Nanobody design against adenosylhomocysteine nucleosidase

The target was adenosylhomocysteine nucleosidase from an Oscillospiraceae bacterium, possibly a single domain of the enzyme. The site centred on the end of a helix, the loop after it and the strand that followed.

Target sequence: MGIAGGIAKDLHTLDVVIGGEVFYHDYTPDTLLKKYYPFQNRYTCDKKLQGIASSVCRSTPEVAHFRIGNIASGDCFVEAKDTKDHIREDLDGVCCEMEGAAIGHTCYLNKVPFLIVRCISDLADEDAPMAYDEFEKKASILSNHVVEGILKAI

Starting nanobody sequence: QVQLQESGGGLVQAGGSLRLSCAASGIAIRGNEIAWYRQTPGKQRERIAIIYPDGKIEYVDSVKGRFTISRDDAKNTMYLQMNSLIPEDTAVYYCNLVRERDGIFNVFWGRGTQVTVSS

Here is the predicted structure of the unmutated complex.
């Protein structure tokens, strides 16, 4: 599912985020990720794929706003202000979801280029469950259109 | 409220010329990316001409030498001069403006204007 909660202050539902880095937000600096190879919890999306995605977003009429930004992954649906503020202010995340960092981690270990693209379904705040219920389907459809465009262009 | 409005489309015989205009309101074209796209039924929109914010111009090969994109910042209007038209140029033509601010892209489209080139 290619959807995410908006973390950055200027994101709106149905905006598209093209992944810059993907990272685990629910691990501390003392986590095992930093003690063991590859000693990192952030993974960079492929620059060529980012460029293709940007071109697709420009040419897709349903996409009104997009950006390249960092995507936070965790095990829980983010709706608490403290968690949202931490991701934005301390970790430089613009949106959050639950799978991107694991994908990036696996691709990094296998030396496979990857890209994560997300469409915003909610704003990761106290209203997020209601916004998610309203926008999940629309955001999923839009993210699929963008992914289809990327696949046709590679 | 941002609005882009195309005009100048219509029916023309092969070998003929048309000039498309796109007037912008609610946003300045100066300093922004502006482009013309075209679309035939069942296909994705194709960008055929672009002026980048730095003034650089690019065309796709199929229109290079025949089409010219231009702009008049004082009139807040972009143009596409189309010469030596062929039936394959038949499409809906859209003007497009992309504003980038702090890495955030806002994308605006016109309503489209039909161009039909008869053989």
């Amino acid at each position: 599912m290619g959807i995410a909660g908006g973390i950055a202050k200027d994101l709106h539902t149905l905006d598209v985020v093209i992944g810059g880095e993907v990272f685990y937000h629910d691990y501390t600096p003392d986590t095992l990720l930093k003690k063991y190879y590859p000693f990192q919890n952030r993974y960079t999306c492929d620059k060529k794929l980012q460029g293709i995605a940007s071109s697709v977003c420009r040419s897709t009429p349903e996409v009104a706003h997009f950006r390249i930004g960092n995507i936070a992954s965790g095990d829980c649906f983010v709706e608490a202000k403290d968690t949202k503020d931490h991701i934005r202010e301390d970790l430089d995340g613009v949106c959050c979801e639950m799978e991107g960092a694991a994908i990036g981690h696996t691709c990094y270990l296998n030396k496979v280029p990857f890209l994560i693209v997300r469409c915003i379904s909610d704003l990761a705040d106290e209203d997020a469950p209601m916004a998610y219920d309203e926008f999940e389907k629309k955001a999923s459809i839009l993210s699929n259109h963008v992914v289809e465009g990327i696949l046709k262009a590679i | 409220q941002v609005q882009l409005q195309e005009s100048g489309g219509g029916l023309v015989q092969a070998g003929g010329s048309l000039r498309l205009s796109c007037a912008a309101s609610g946003i300045a074209i100066r300093g922004n990316e502006i482009a013309w796209y075209r679309q035939t039924p069942g296909k994705q929109r194709e960008r055929i001409a672009i002026i980048y914010p730095d003034g650089k111009i690019e065309y796709v090969d199929s229109v290079k030498g025949r089409f010219t994109i231009s702009r008049d910042d004082a009139k807040n209007t972009m143009y596409l001069q189309m010469n030596s038209l062929i039936p394959e140029d038949t499409a809906v033509y859209y003007c497009n403006l992309v504003r980038e601010r702090d890495g955030i892209f806002n994308v605006f489209w016109g309503r489209g204007t039909q161009v039909t080139v008869s053989s």

Residues were numbered sequentially along each chain, without an antibody numbering scheme. All structures and effects on binding were predictions and may be mistaken.

In the starting design, the binder's CDR3 loop lay along the target strand. Binder Phe105 and Val107 made backbone hydrogen bonds with target Phe66 and Ala64, respectively. Both rested against Phe66, and Phe105 also met target Arg58. Binder Ile104 touched target Asp10 and Arg67, while binder Asn106 lay against target His65 and hydrogen-bonded to it. Glu33 in CDR1 formed a salt bridge with target Arg58, and framework residues Tyr37, Arg45 and Trp109 covered target Ser59 and Pro61. Each trial changed the parent sequence, meaning the best binder up to that point.

Trial 1 made Val107Trp, and computed binding went down sharply. Valine had sat against target Phe66 while bonding to the Ala64 backbone. The variant could not be placed reliably on the target, so poor room for the bulky indole was only an inference. The parent sequence was kept.

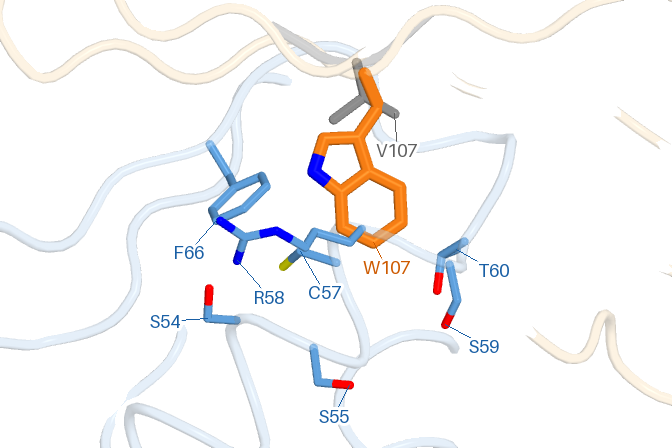
Val107Trp laid onto the parent's pose, with the old side chain in gray, the new one in orange and target residues, including Cys57, Arg58 and Phe66, in blue. Dashes in these pictures mark polar contacts in a single prediction; the text counts only contacts that most of the models share.

Trial 2 made Phe105Trp, and computed binding went up. The larger ring kept the contacts with target Arg58 and Phe66 and reached Ser54, Arg67 and Ile68 as well. Binder Gly103 gained a backbone hydrogen bond with target Ile68, though binder Asn106 retained only its hydrogen bond to His65. Broader coverage of the helix and strand probably helped. This variant became the parent sequence.

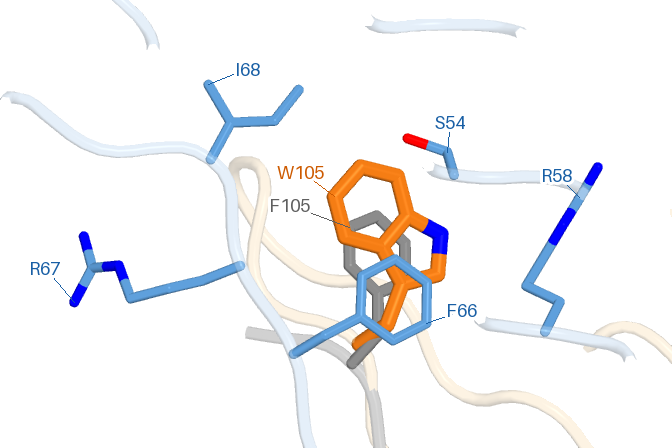
Phe105Trp with target Ser54, Arg58, Phe66, Arg67 and Ile68.

With Ile104Leu in trial 3, computed binding went down. Leucine still touched target Arg67 and added Asp10, binder Asp102 gained a hydrogen bond to Arg67, and binder Asn106 settled back against target His65. However, the backbone bond to target Ile68 was lost, as was the contact between binder Trp105 and target Arg58. Moving the side chain's branch point may have unsettled the loop. The change was dropped.

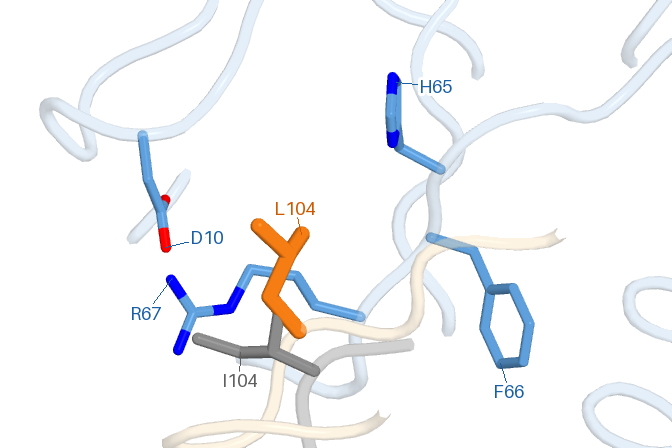
Ile104Leu beside target Asp10, His65, Phe66 and Arg67.

Trial 4 combined Glu33Arg, Gly103Asp and Ile104Phe, and computed binding fell. The binder adopted a different pose. In place of the salt bridge to target Arg58, binder Arg33 bonded to the backbone of target Pro61 and Glu62 and touched Ala64. Binder residues 103 and 104 left the strand and only grazed the region around target Lys138. Putting a positive charge opposite Arg58 could have driven the move, but no change was tested alone. None was retained.

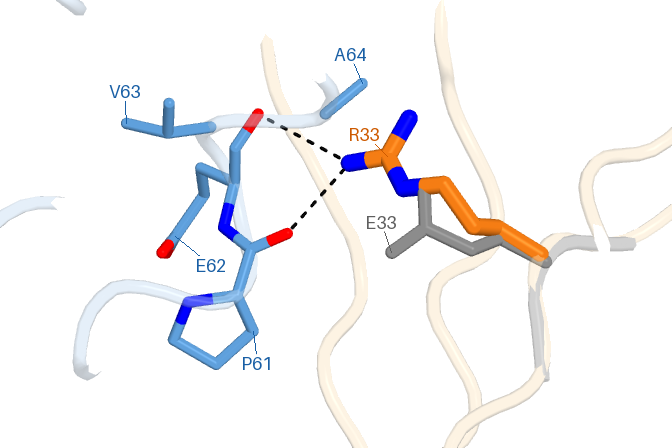
Glu33Arg near target Pro61, Glu62, Val63 and Ala64, with the old binder laid onto the new pose.

In trial 5, Glu33Thr, Gly103Gln and Ile104Phe sent computed binding far down. Binder Gln103 kept the backbone bond with target Ile68 and leaned against that residue, and Phe104 spread over target His65, Phe66 and Arg67. The short, neutral Thr33 made no lasting contact, however, and binder Trp105 also parted from target Arg58. Added strand contacts apparently could not offset the losses at that arginine. The parent sequence stood.

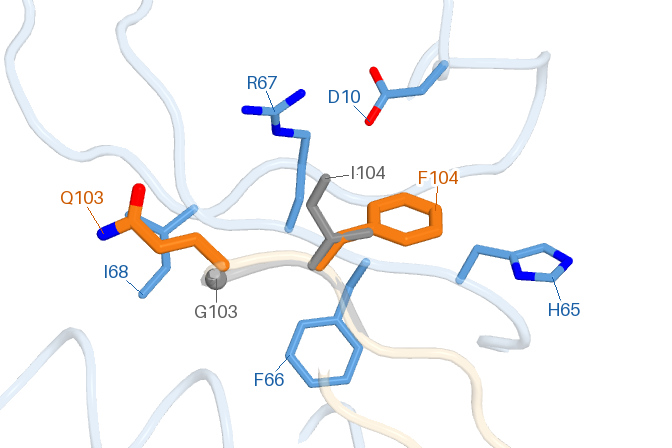
Ile104Phe and Gly103Gln with target Asp10 and His65 through Ile68.

Trial 6 introduced Gly103Trp, Asn106Leu and Val107Arg, and computed binding stayed about level. Binder Trp103 lay against target Ile68, and Leu106 replaced the hydrogen bond to target His65 with a nonpolar contact. Arg107 left target Phe66 but kept the Ala64 bond and donated hydrogen bonds to the backbone of Cys57, Arg58, Thr60 and Val63. The binder's framework meanwhile lost touch with target Ser59. A flexible, positive side chain suits the exposed carbonyls at a helix end, so gains and losses may have cancelled. The changes were not carried forward.

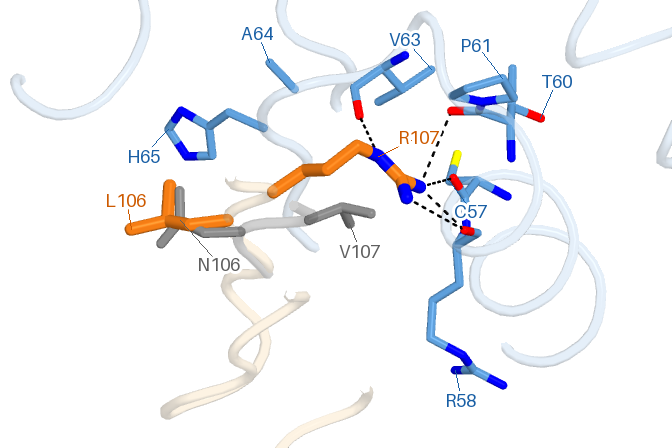
Val107Arg and Asn106Leu with target residues including Cys57, Arg58, Thr60, Val63 and His65.

Trial 7 made Val107Glu, and computed binding dropped steeply. No dependable pose emerged to compare with valine's contacts at target Ala64 and Phe66. A carboxylate would plausibly be unwelcome between an aromatic ring and backbone carbonyls, to which it cannot donate hydrogen bonds. Valine stayed.

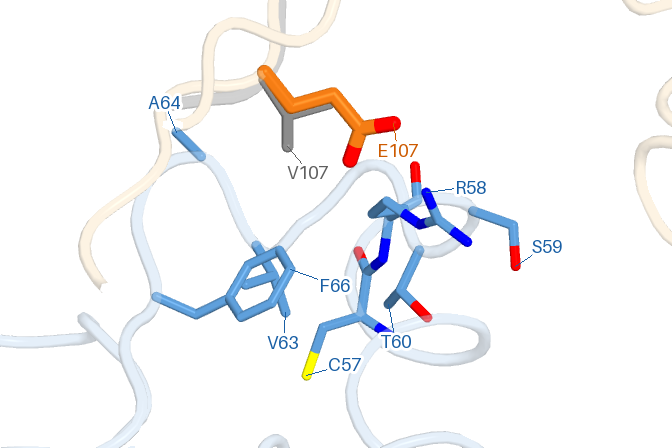
Val107Glu laid onto the parent's pose, near target Cys57, Thr60, Val63, Ala64 and Phe66.

Trial 8 brought together Ile29Leu, Trp105Phe and Asn106Ser, and computed binding rose. Binder residue 29 had no stable target contact before or after. Phe105 returned to its smaller footprint on target Arg58 and Phe66, and the backbone bond to target Ile68 disappeared. Ser106 hydrogen-bonded to target His65 as asparagine had, while binder Glu33 now nestled against Arg58 in addition to pairing with its charge. These contacts did not readily explain the gain. The variant, with all three changes, became the parent sequence.

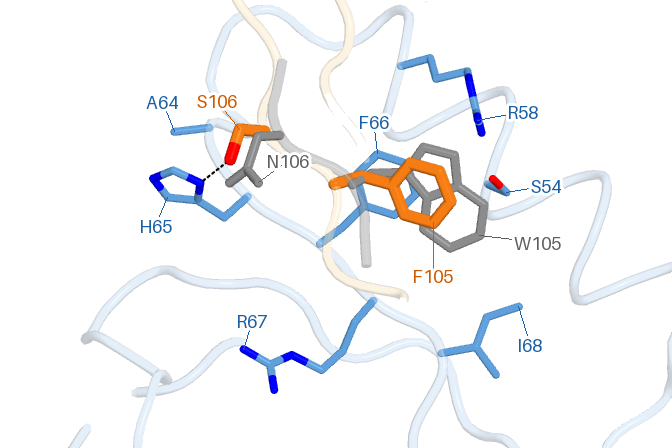
Trp105Phe and Asn106Ser with target Ser54, Arg58 and Ala64 through Ile68.

After Val98Ile, Gly103Glu and Ser106Arg in trial 9, computed binding went down by a wide margin. Binder Ile98 pressed closer to target Arg58, while Glu33 lost its close fit there. Glu103 touched target Ile68 and restored that backbone bond. Arg106 only brushed target Ala64 and His65, giving up serine's hydrogen bond. The losses at His65 and Arg58 were possible causes, but could not be separated. The variant was set aside.

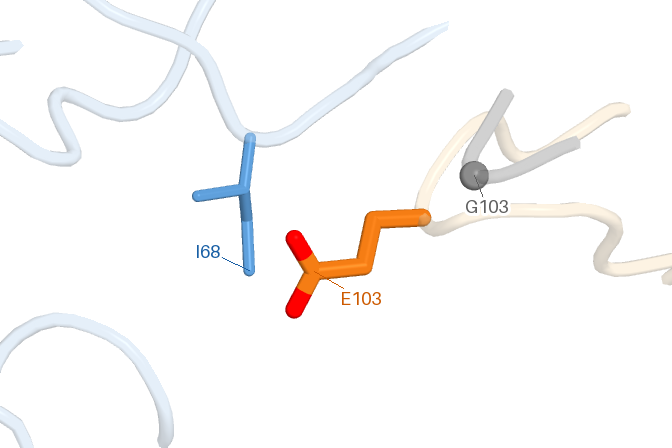
Gly103Glu next to target Ile68.

Trial 10 made Glu33Trp, Ile104Tyr and Val107Gln, and computed binding fell heavily. Binder Tyr104 formed hydrogen bonds with target Asp10, His12 and Asp15, and Gln107 exchanged contact with target Phe66 for bonds to the backbone around the helix end. Trp33 lay against target Arg58 but could not pair with its charge, and binder Phe105 lost that residue too. As in trial 5, new contacts seemed a poor trade for the salt bridge. The parent sequence remained.

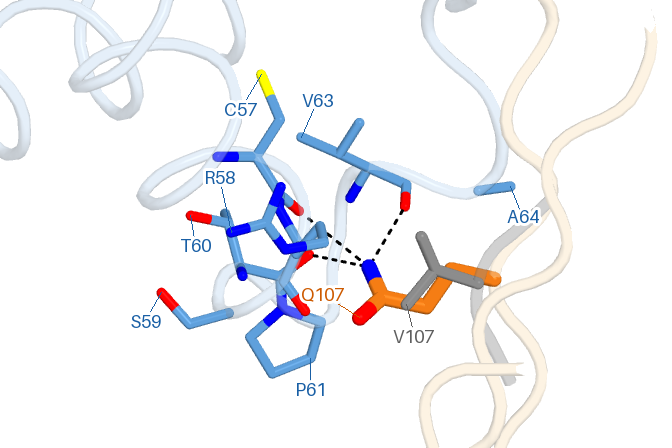
Val107Gln with target Cys57 through Pro61, Val63 and Ala64.

Val98Ile, Phe105Leu and Val107Ile made up trial 11, in which computed binding went down. Binder Ile98 drew closer to target Arg58, and Ile107 added target Val63. Leu105 still held target Phe66 but no longer reached Arg58, against which binder Glu33 also fitted less closely. Loss of the flat ring, a good partner for arginine, may have outweighed the extra nonpolar contact. The changes were discarded.

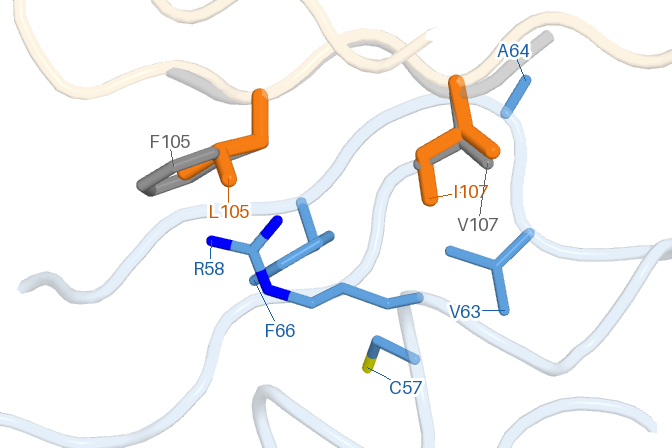
Val107Ile and Phe105Leu with target Cys57, Arg58, Val63, Ala64 and Phe66.

Trial 12 tested Phe105Val alone, and computed binding declined. Valine preserved the backbone bond and contact with target Phe66 but fell short of Arg58. Binder Val107 picked up contact with that arginine, while Glu33 loosened against it. This isolated change suggested that position 105 contributed by spanning the strand and helix, beyond simply pairing backbones. Phenylalanine was retained.

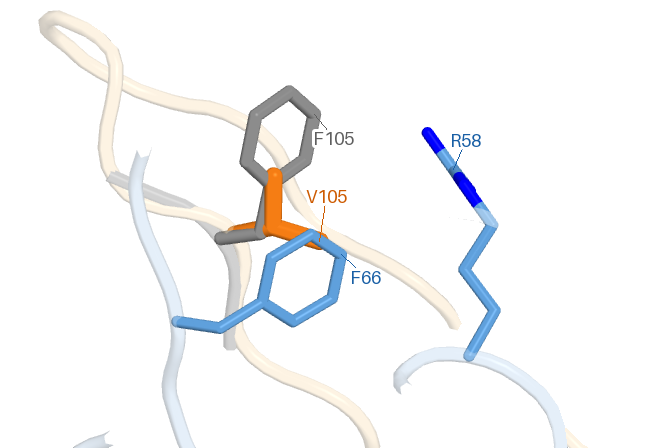
Phe105Val with target Arg58 and Phe66.

In trial 13, Ile104Leu, Phe105Gly and Ser106Asn took computed binding a long way down. Binder Leu104 touched target Asp10 instead of Arg67, and Asn106 kept the bond to target His65. Gly105 offered only its backbone bond to target Phe66. Binder Val98 came against Arg58 and Phe66, and binder Glu100 gained a salt bridge with Arg58, but these apparently did not compensate. Glycine may also have made the loop too flexible. The parent sequence was unchanged.

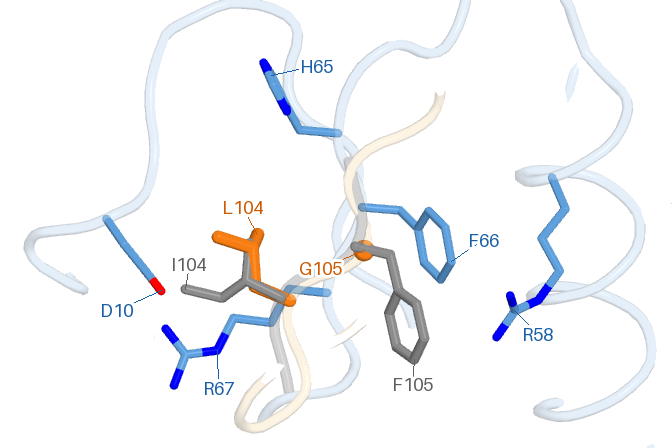
Phe105Gly and Ile104Leu with target Asp10, Arg58, His65, Phe66 and Arg67.

Trial 14 combined Asn96Asp, Ile104Lys and Phe105Ile, and computed binding went down greatly. The pose shifted. Binder residue 96 remained at the fringe of target Arg58, while Lys104 left target Arg67 for Asp10, His65 and a salt bridge with Asp15. Ile105 kept target Phe66 but lost Arg58, and binder Glu33 again sat less snugly. The missing ring probably contributed, though the other changes could have added to the cost. All were dropped.

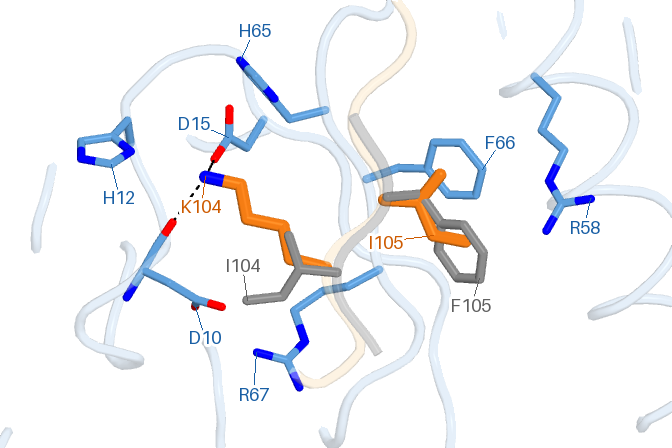
Phe105Ile and Ile104Lys with target residues including Asp10, Asp15, Arg58, Phe66 and Arg67.

With Val107Phe in trial 15, computed binding fell sharply. Where valine had fitted beside target Phe66, phenylalanine gave no trustworthy pose. Together with the tryptophan result, this suggested too little room for a rigid ring, even though flexible arginine had been accommodated. Valine was kept.

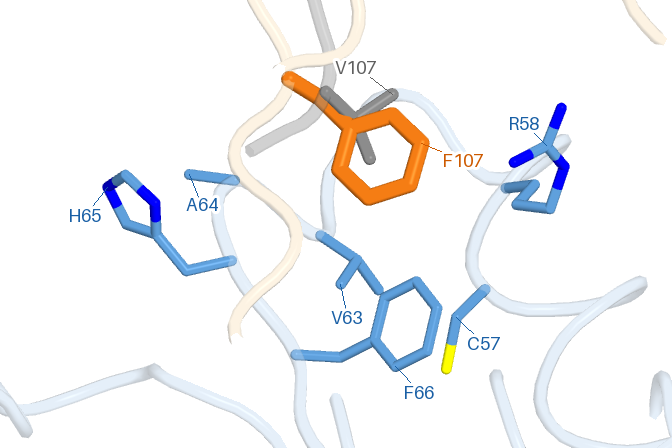
Val107Phe with target Cys57, Arg58 and Val63 through Phe66.

Trial 16 made Gly103Glu, Phe105Tyr and Ser106Asn, and computed binding held roughly steady. Binder Tyr105 reproduced phenylalanine's contacts with target Arg58 and Phe66, and Asn106 maintained the bond to target His65. Glu103 gained contact and a backbone bond with target Ile68, and binder Ile104 reached target Asp10, with no net benefit. Keeping both the ring and the hydrogen bond probably explained the tolerance. The parent sequence stayed in place.

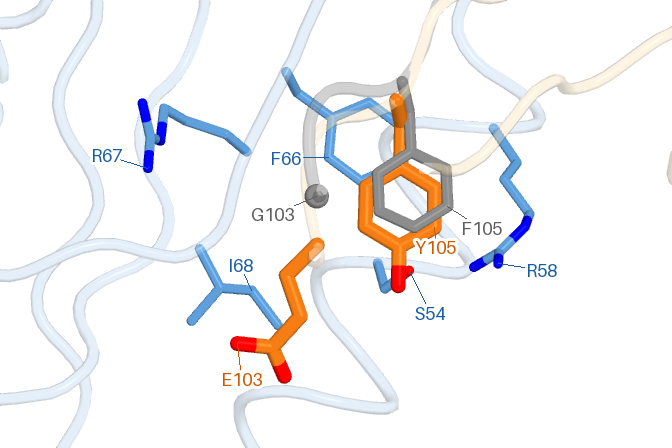
Phe105Tyr and Gly103Glu with target Ser54, Arg58, Phe66, Arg67 and Ile68.

The best design overall came from trial 8: QVQLQESGGGLVQAGGSLRLSCAASGIALRGNEIAWYRQTPGKQRERIAIIYPDGKIEYVDSVKGRFTISRDDAKNTMYLQMNSLIPEDTAVYYCNLVRERDGIFSVFWGRGTQVTVSS

It differed from the start only by Ile29Leu and Asn106Ser, since position 105 had returned to phenylalanine. Its computed binding was far above that of the starting design, and its interface was predicted with confidence. Neither change was tested alone, so the credit could not be divided.

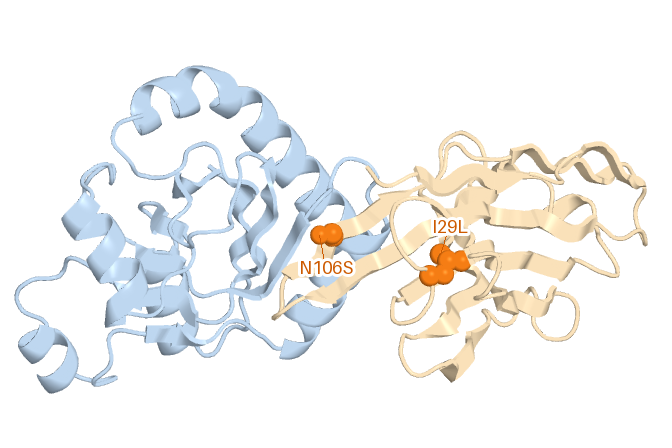
The whole final complex, with the target in pale blue, the binder in pale orange and the Ile29Leu and Asn106Ser side chains as orange spheres.

The predictions favored a binder that paired its CDR3 backbone with target Ala64 and Phe66 and held target Arg58 with both a glutamate at position 33 and an aromatic ring at 105. They also favored a compact valine at 107, isoleucine at 104 against target Arg67, and a small hydrogen-bonding side chain at 106 facing target His65, best seen as serine together with Leu29. Framework Tyr37, Arg45 and Trp109 covered target Ser59 and Pro61 but were never varied. The changes to avoid were an aromatic ring or glutamate at 107, a nonaromatic residue at 105 and, judging from combined changes only, loss of the acid at 33. Extra contacts from positions 103 and 104 did not rescue computed binding in variants that loosened the hold on target Arg58.